Design review of an antibody Fv against Serratia fumarase D

Target sequence, possibly a single domain of fumarase D: MIDYSLYGLNENDVDEYRTQICCLIGKSVIQVLSSNKPISKQNLISYLLHEVERQSDDYFQKLYRAAIEVIGVNGR

Starting Fv: VH: QVQLVQSGAEVKKPGSSVKVSCKASGGTFSNYSFHWVRQAPGQGLEWIGRIRPKNGNTNYNQKFKGRATITADKSTSTAYMELSSLRSEDTAVYYCARSTSPPFDWIAYWGQGTLVTVSS VL: QIQLTQSPSSLSASVGDRVTITCSASSSSRPIYWYQQKPGKAPKAWIYYFFLLASGVPSRFSGSGSGTDYTLTISSLQPEDFATYYCQQDLYGISTFGGGTKVEIK

Backbone model:
């Protein structure tokens, strides 16, 4: 299981973190497909890296980092 | 332009201490993590520890706990590493290094290195 | 306590060869970063976030892998690629470097 403390996500329960990270990953899939790009680790991570630059909220920045690392470690 | 400029080479006797400085420019100093990494002659990279100047939090390689002290001065944008009870095995080049921008923290930039020689 | 095992510890290859360096983590799940170091110089960030090349890194370099096993590949070795390559991982605020792989051009 993911240890959310690696990303500074200590203040809310684990189920909330998992749900929000899954939503970010799902959003990245939708956005990559909408751009007529194949689903790949590279395309998903590149989208999420671009999006995290627009986040000013520390909590959401940590969620984006977690999503990126989940894809990177587990994806091919 | 990011730059990390370290203090000059030092020659020390066993049992003494050394304090190496690392002046950072480029970006807002308190936003980053600063790492110290050493390399003995002919050897690999060995991580000593890091500091987050925003809150003063430090982490140390257990090998150096009790001997290494990492500090930062936000007013001068300078990180420091002090190593006490020096031994000949501590002869190495000591590097400071800075993280990339938050929320990420991978090591992105390196100083030029400071040679510390410990000899009797 | 992370341990990173790099393999091989050194290698010698000809210009134009495909070279592969591996890094295996004893425990999983965090990114592996790669650094290049030439003799007498500070290390340079080389590959981050699994596959992304740092600025100025030639496209003959690539990173791949997942889980505990990661590789750095040079598709066609050039004389300027003589260097030692280190992998690095961070876990719970503690950072660890691999032992390094020295690449020599023959």
């Amino acid at each position: 299981m993911i240890d959310y403390s690696l990303y500074g996500l200590n203040e809310n329960d684990v189920d909330e973190y998992r749900t929000q990270i899954c939503c970010l990953i799902g959003k990245s899939v939708i956005q990559v497909l909408s751009s007529n790009k194949p689903i790949s680790k590279q395309n998903l991570i590149s989208y999420l890296l671009h999006e995290v630059e627009r986040q000013s909220d520390d909590y959401f920045q940590k969620l984006y980092r977690a999503a990126i690392e989940v894809i990177g470690v587990n994806g091919r | 332009q990011v730059q990390l400029v370290q203090s000059g080479a030092e020659v020390k006797k066993p049992g003494s201490s050394v304090k190496v400085s690392c002046k950072a420019s480029g970006g807002t100093f308190s936003n980053y993590s600063f790492h110290w990494v050493r390399q003995a002659p002919g050897q690999g990279l060995e991580w000593i520890g890091r500091i987050r100047p925003k809150n003063g939090n430090t982490n140390y390689n257990q090998k150096f706990k009790g001997r290494a002290t990492i500090t930062a001065d936000k007013s001068t944008s300078t990180a420091y590493m002090e190593l006490s009870s020096l031994r000949s095995e501590d002869t190495a080049v000591y590097y400071c290094a800075r993280s990339t921008s938050p929320p990420f923290d991978w090591i992105a930039y390196w100083g030029q290195g400071t040679l510390v020689t410990v000899s009797s | 306590q992370i341990q990173l095992t790099q393999s091989p510890s050194s290698l010698s290859a000809s210009v134009g060869d495909r070279v592969t360096i591996t890094c295996s983590a004893s425990s999983s799940s965090r990114p592996i970063y790669w650094y290049q170091q030439k003799p007498g110089k500070a290390p340079k960030a080389w590959i981050y976030y699994f596959f992304l090349l740092a600025s100025g890194v030639p496209s003959r370099f690539s990173g791949s892998g997942s889980g505990t096993d990661y590789t750095l590949t040079i598709s066609s070795l050039q004389p300027e690629d003589f260097a030692t390559y280190y992998c690095q991982q961070d876990l719970y605020g503690i950072s660890t470097f691999g032992g390094g792989t020295k690449v020599e051009i023959k």

Binder residues carry HC or LC for the heavy or light chain, and residues without a prefix belong to the target. Numbering is sequential along each chain and follows no antibody scheme. Every structure and outcome here is computed, and none is measured.

The site is mostly helical. In the starting design, HC Pro103 and HC Phe104 of CDR-H3 cover a patch that includes Leu49, Val52 and Ile68, while HC Asp105 forms a salt bridge with Arg65. In CDR-L2, LC Tyr49 lies against Leu49 and Ile68, and LC Phe50 and LC Phe51 both meet Lys41 and Ile45. LC Arg30 pairs with Glu69, and LC Tyr92 reaches Asp3 and Leu6. Each variant is built on and compared with the template, the best design so far.

The binder bearing LC S29N/F50N is predicted to stick to the target far worse than the template. LC Ser29 only grazes Tyr7 and Val73, but LC Phe50 rests on Lys41, Ile45, Gly72 and Val73. Losing that ring without compensation is a plausible cause, although the variant has no reliable pose to inspect.

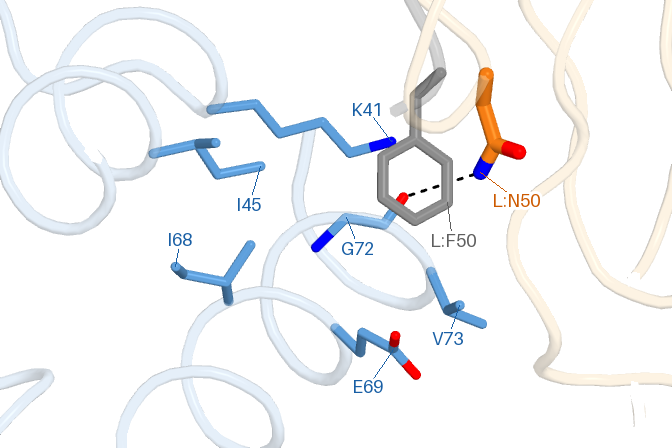
LC F50N is shown near target Lys41, Ile45, Gly72 and Val73, with the old side chain gray, the new one orange and target residues blue. Throughout, dashed lines are the polar contacts of just the one model drawn; the description keeps to bonds found in a majority of the models.

Due to LC S95T, the modelled interaction is undermined. This CDR-L3 serine has no stable contact with the target, and the threonine variant cannot be placed with confidence, so contacts do not explain the loss.

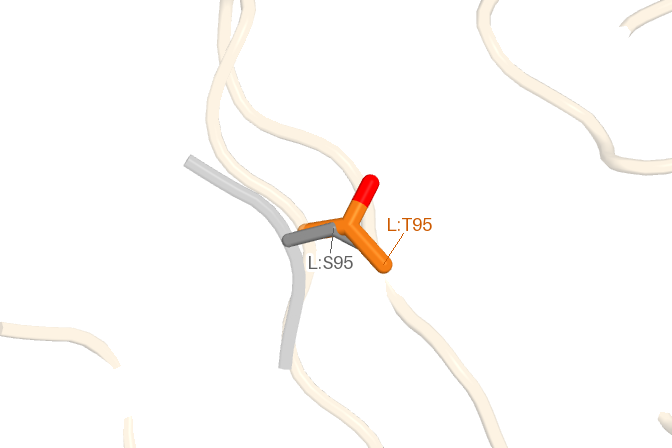
LC S95T is overlaid on the earlier pose, with no target residue close enough to draw.

Engineered into the template, HC R52Y tightens predicted binding. Neither side chain at this CDR-H2 position holds a target contact, though HC Pro103 gains packing against Arg65. The benefit may be indirect, and the change is carried forward.

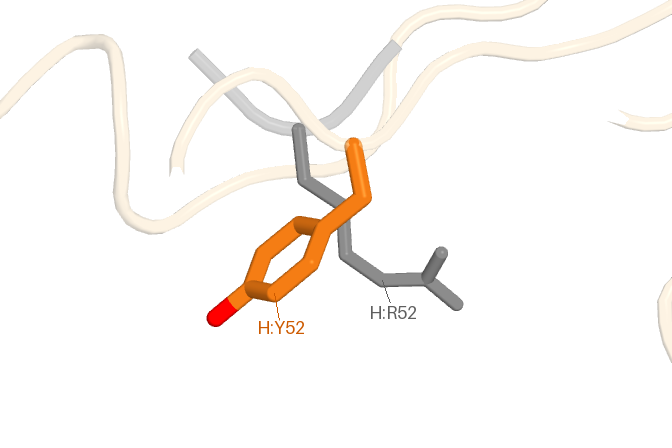
HC R52Y is shown with no target residue within drawing range.

The HC S99T/P103A variant is expected to bind far worse, and it has no dependable pose. In the template, HC Ser99 makes no lasting contact, whereas HC Pro103 lies against Gln61 and Arg65 and has a backbone hydrogen bond to the latter. Proline may hold CDR-H3 in the shape this pose needs, but the two changes are not separated.

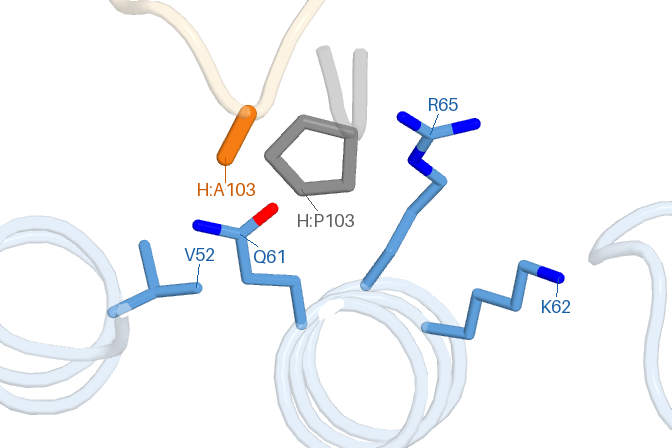
HC P103A is shown with target Val52, Gln61, Lys62 and Arg65.

The computed verdict on HC T100Y/D105S with LC S29N is much weaker binding. Of the three original residues, only HC Asp105 has a substantial contact, its salt bridge to Arg65. Serine cannot supply that charge, which may matter here, but with no trustworthy pose the bulky new tyrosine is also a suspect.

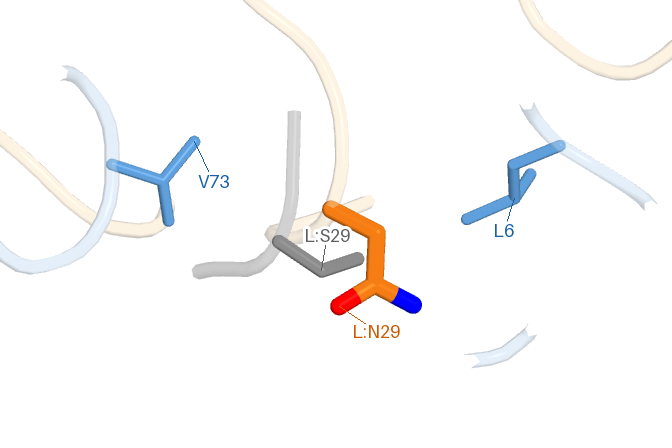
LC S29N is shown with target Leu6 and Val73.

After HC N31R/P103A, predicted binding is sharply reduced, and the pose is uncertain. HC Asn31 in CDR-H1 has no stable contact to lose. This second setback involving HC P103A suggests that the current template depends on the proline beside Gln61 and Arg65.

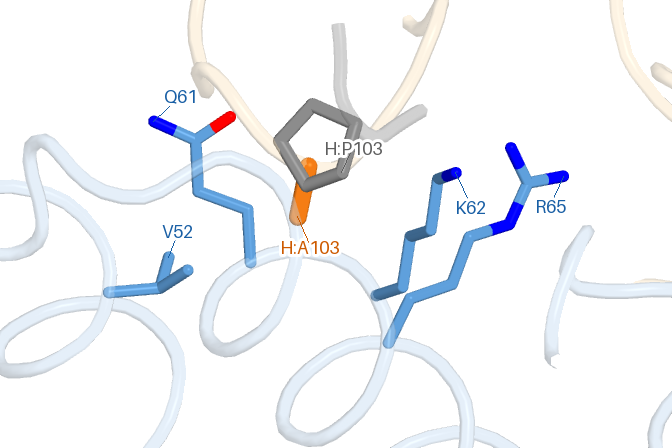
HC P103A appears beside target Val52, Gln61, Lys62 and Arg65.

The binder bearing LC S29D/F50R/L91K is predicted to hold the target far less well than the template. Charges replace the packing of LC Phe50 against Ile45, Gly72 and Val73, along with glancing contacts from LC Ser29 and LC Leu91. These largely nonpolar surroundings probably suit charges poorly, though no reliable pose confirms it.

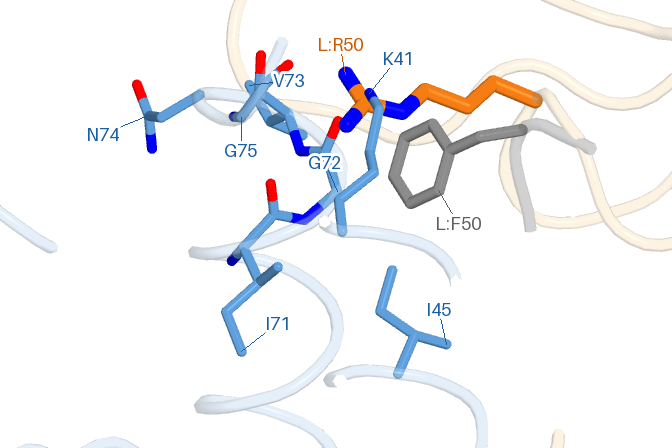
LC F50R is overlaid on the earlier pose near target Lys41, Ile45, Gly72 and Val73.

Due to LC S29N/F50N/F51D, the modelled interaction is reinforced, and this variant becomes the template. LC Asn29 and LC Asn50 only brush the target, but LC Asp51 trades the old ring's packing on Gln42 and Ile45 for a salt bridge with Lys41. The pose shifts: HC Tyr32 hydrogen-bonds to Glu53 and HC Tyr52 to Asp58, while HC Pro103 leaves Arg65 and HC Phe104 leaves Leu49. Since the two asparagines fare badly on their own, the aspartate probably makes the difference, although that earlier variant also lacks HC Tyr52.

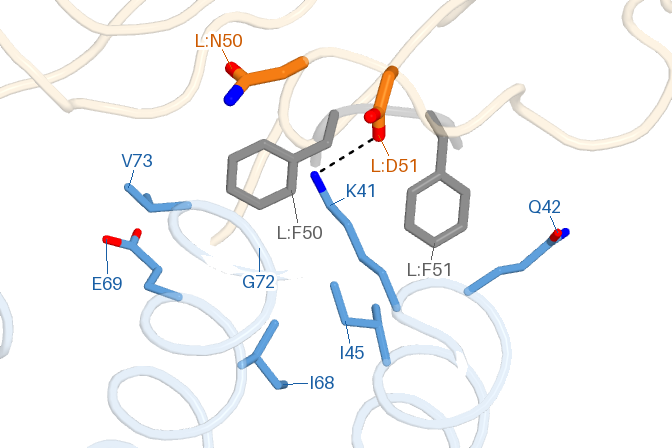
LC F50N/F51D is shown with target Lys41, Gln42, Ile45 and Gly72.

Introduced into this template, HC P103A/F104V tightens predicted binding and is kept. HC Pro103 sits against Gln61 and Lys62, whereas the alanine settles among Val52, Tyr64 and Arg65. HC Val104 meets Leu49 and Ile68 in place of the phenylalanine's Tyr7 and Arg65, and the HC Tyr52 bond to Asp58 is lost. Smaller side chains seem to fit the loop onto the hydrophobic patch. Given its earlier results, the alanine may need the neighboring valine, the shifted pose or both.

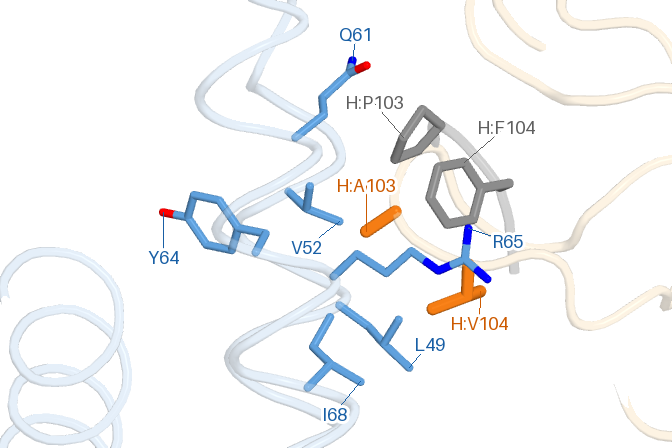
HC P103A/F104V is shown near target Leu49, Val52, Tyr64, Arg65 and Ile68, with the old binder laid onto the new pose.

The HC N31R/I107F variant is expected to bind better, and both changes are carried forward. Where HC Asn31 merely skims Gln61, arginine lies along Glu53 and hydrogen-bonds to the backbone of Val52, Glu53 and Gln55. Its long, positive side chain suits the carbonyls exposed at a helix end. HC Tyr52 regains Asp58, joined by HC Lys54, while HC Val104 loses Leu49. HC position 107 has no stable contact either way, so arginine is the likelier contributor, though it is not tested alone.

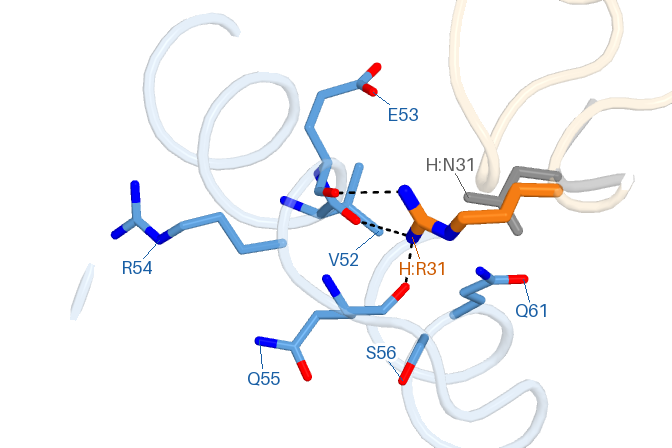
HC N31R is shown with target Val52, Glu53, Gln55 and Gln61.

For HC R31Q/S101M with LC P31F/L52Q, the computed verdict is much weaker binding. The changes remove the arginine at the helix end, the proline against Glu69 and Val73, and the leucine against Lys41 and Gln42, while adding bulk near Leu49. Without a credible pose, the loss cannot be assigned to any one of them.

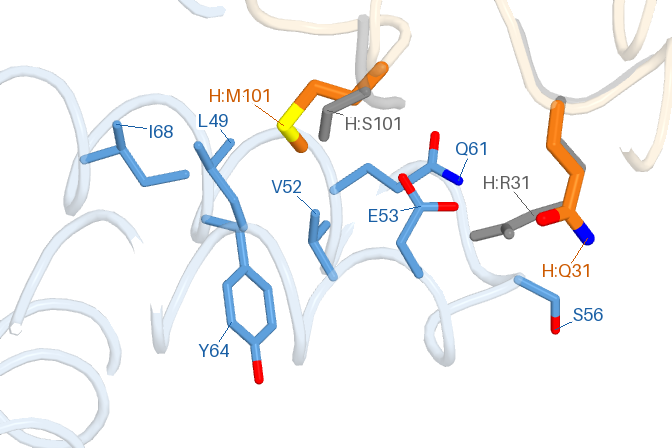
HC R31Q/S101M is overlaid on the earlier pose near target Leu49, Val52 and Glu53.

After HC D105I with LC Y48N/L52G, predicted binding falls steeply, and no clear pose emerges. Isoleucine offers Arg65 no polar partner, glycine removes the packing against Lys41 and Gln42, and the framework residue LC Tyr48, which only grazes Ile45, may help support the loops. Any of these could contribute.

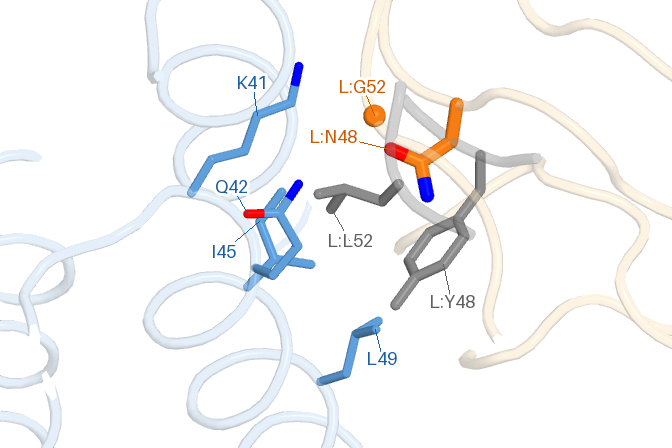
LC Y48N/L52G is shown with target Lys41, Gln42, Ile45 and Leu49.

The binder bearing HC S99T/D105S/A108G and LC A54E is predicted to stick better than the template, and replaces it. HC Ser105 holds Arg65 by a hydrogen bond instead of a salt bridge, and the other three positions have no stable target contact. Elsewhere, HC Arg31 gains a salt bridge with Glu53 and LC Tyr49 gains packing against Glu69. A charge at HC position 105 thus appears dispensable in this setting, but no single change can take the credit.

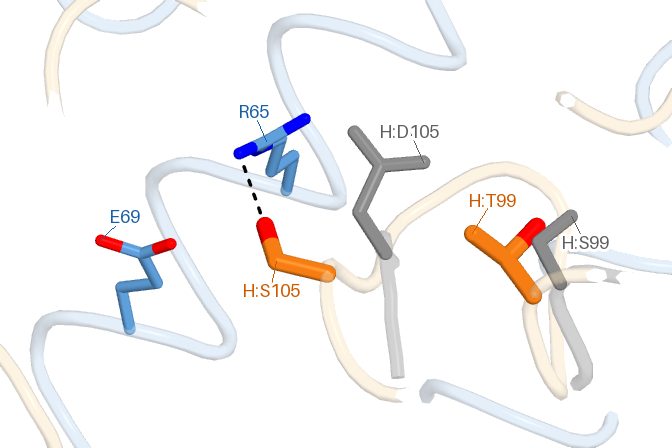
HC S99T/D105S is shown with target Arg65 and Glu69.

Due to HC S101T with LC Y49V, the modelled interaction is weakened. Valine keeps the backbone hydrogen bond to Lys41 and the contact with Gly72, but loses the tyrosine's reach to Ile45, Ile68 and Glu69. HC Thr101 packs against Leu49, which the serine only brushes, and the CDR-H3 contacts rearrange, with HC Ala103 leaving Val52 and Tyr64. The new packing apparently does not repay these losses.

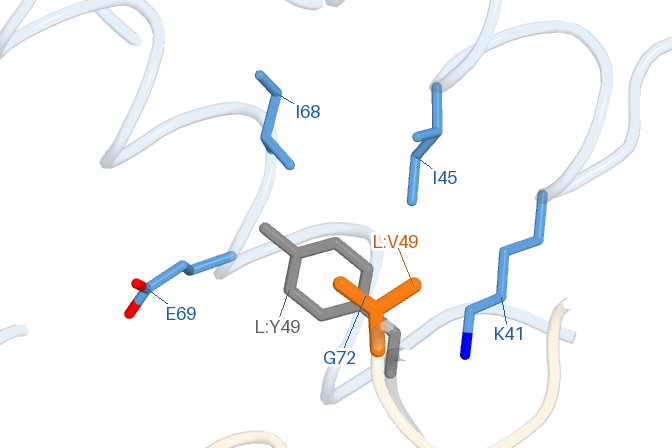
LC Y49V is shown with target Lys41, Ile45, Ile68, Glu69 and Gly72.

Engineered into the template, HC Y52D/S105T with LC Y49W greatly loosens predicted binding. HC Asp52 loses the tyrosine's hydrogen bond and packing with Asp58, and may be repelled by its like charge. HC Thr105 scarcely reaches Arg65, giving up the serine's hydrogen bond. LC Trp49 retains the tyrosine's contacts except Glu69, so the heavy-chain changes look the more likely cause.

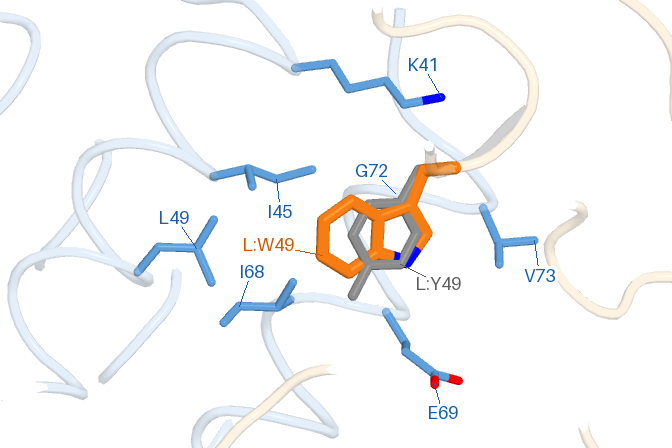
LC Y49W is shown with target Lys41, Ile45, Ile68, Glu69 and Gly72.

The best design carries HC N31R/R52Y/S99T/P103A/F104V/D105S/I107F/A108G and LC S29N/F50N/F51D/A54E. It is predicted to bind far better than the starting Fv, and its interface is modelled with confidence.

Final Fv: VH: QVQLVQSGAEVKKPGSSVKVSCKASGGTFSRYSFHWVRQAPGQGLEWIGRIYPKNGNTNYNQKFKGRATITADKSTSTAYMELSSLRSEDTAVYYCARTTSPAVSWFGYWGQGTLVTVSS VL: QIQLTQSPSSLSASVGDRVTITCSASSSNRPIYWYQQKPGKAPKAWIYYNDLLESGVPSRFSGSGSGTDYTLTISSLQPEDFATYYCQQDLYGISTFGGGTKVEIK

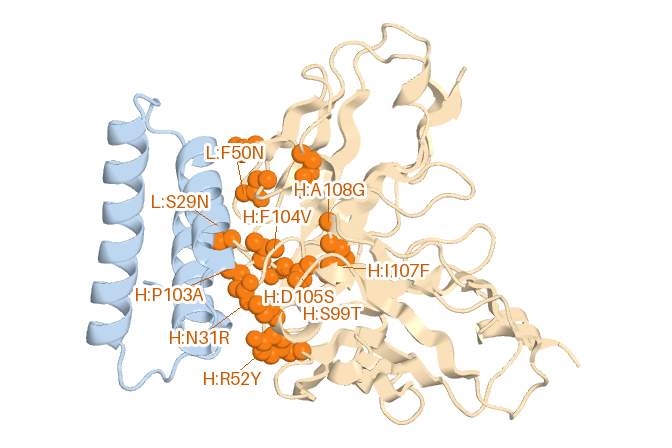
The final complex is shown with the target pale blue, the binder pale orange and side chains that differ from the start as orange spheres.

The predictions favor a binder with polar anchors on either side of a closely fitted hydrophobic center. On one side, arginine at HC 31 and tyrosine at HC 32 engage Glu53 and its helix end, while HC Tyr52 and HC Lys54 hold Asp58. On the other, Lys41 is best served by an acid at LC 51 and a leucine at LC 52. Between them, the models favor tyrosine at LC 49 across Ile45, Ile68 and Glu69, alanine at HC 103 together with valine at HC 104, and a small polar partner for Arg65 at HC 105. LC Asp90 also pairs with Arg65, LC Arg30 with Glu69, and LC Tyr92 with Asp3, though no variant tests these positions.

The predictions argue against an acid at HC 52, a beta-branched residue at HC 105, a smaller side chain at LC 49, loss of the leucine at LC 52, and positive charges at LC 50 and LC 91, with the caution that each is seen only alongside other changes. They also favor judging neighboring changes together, since LC F50N and HC P103A each appear in both poor and improved variants, depending on their partners and the template.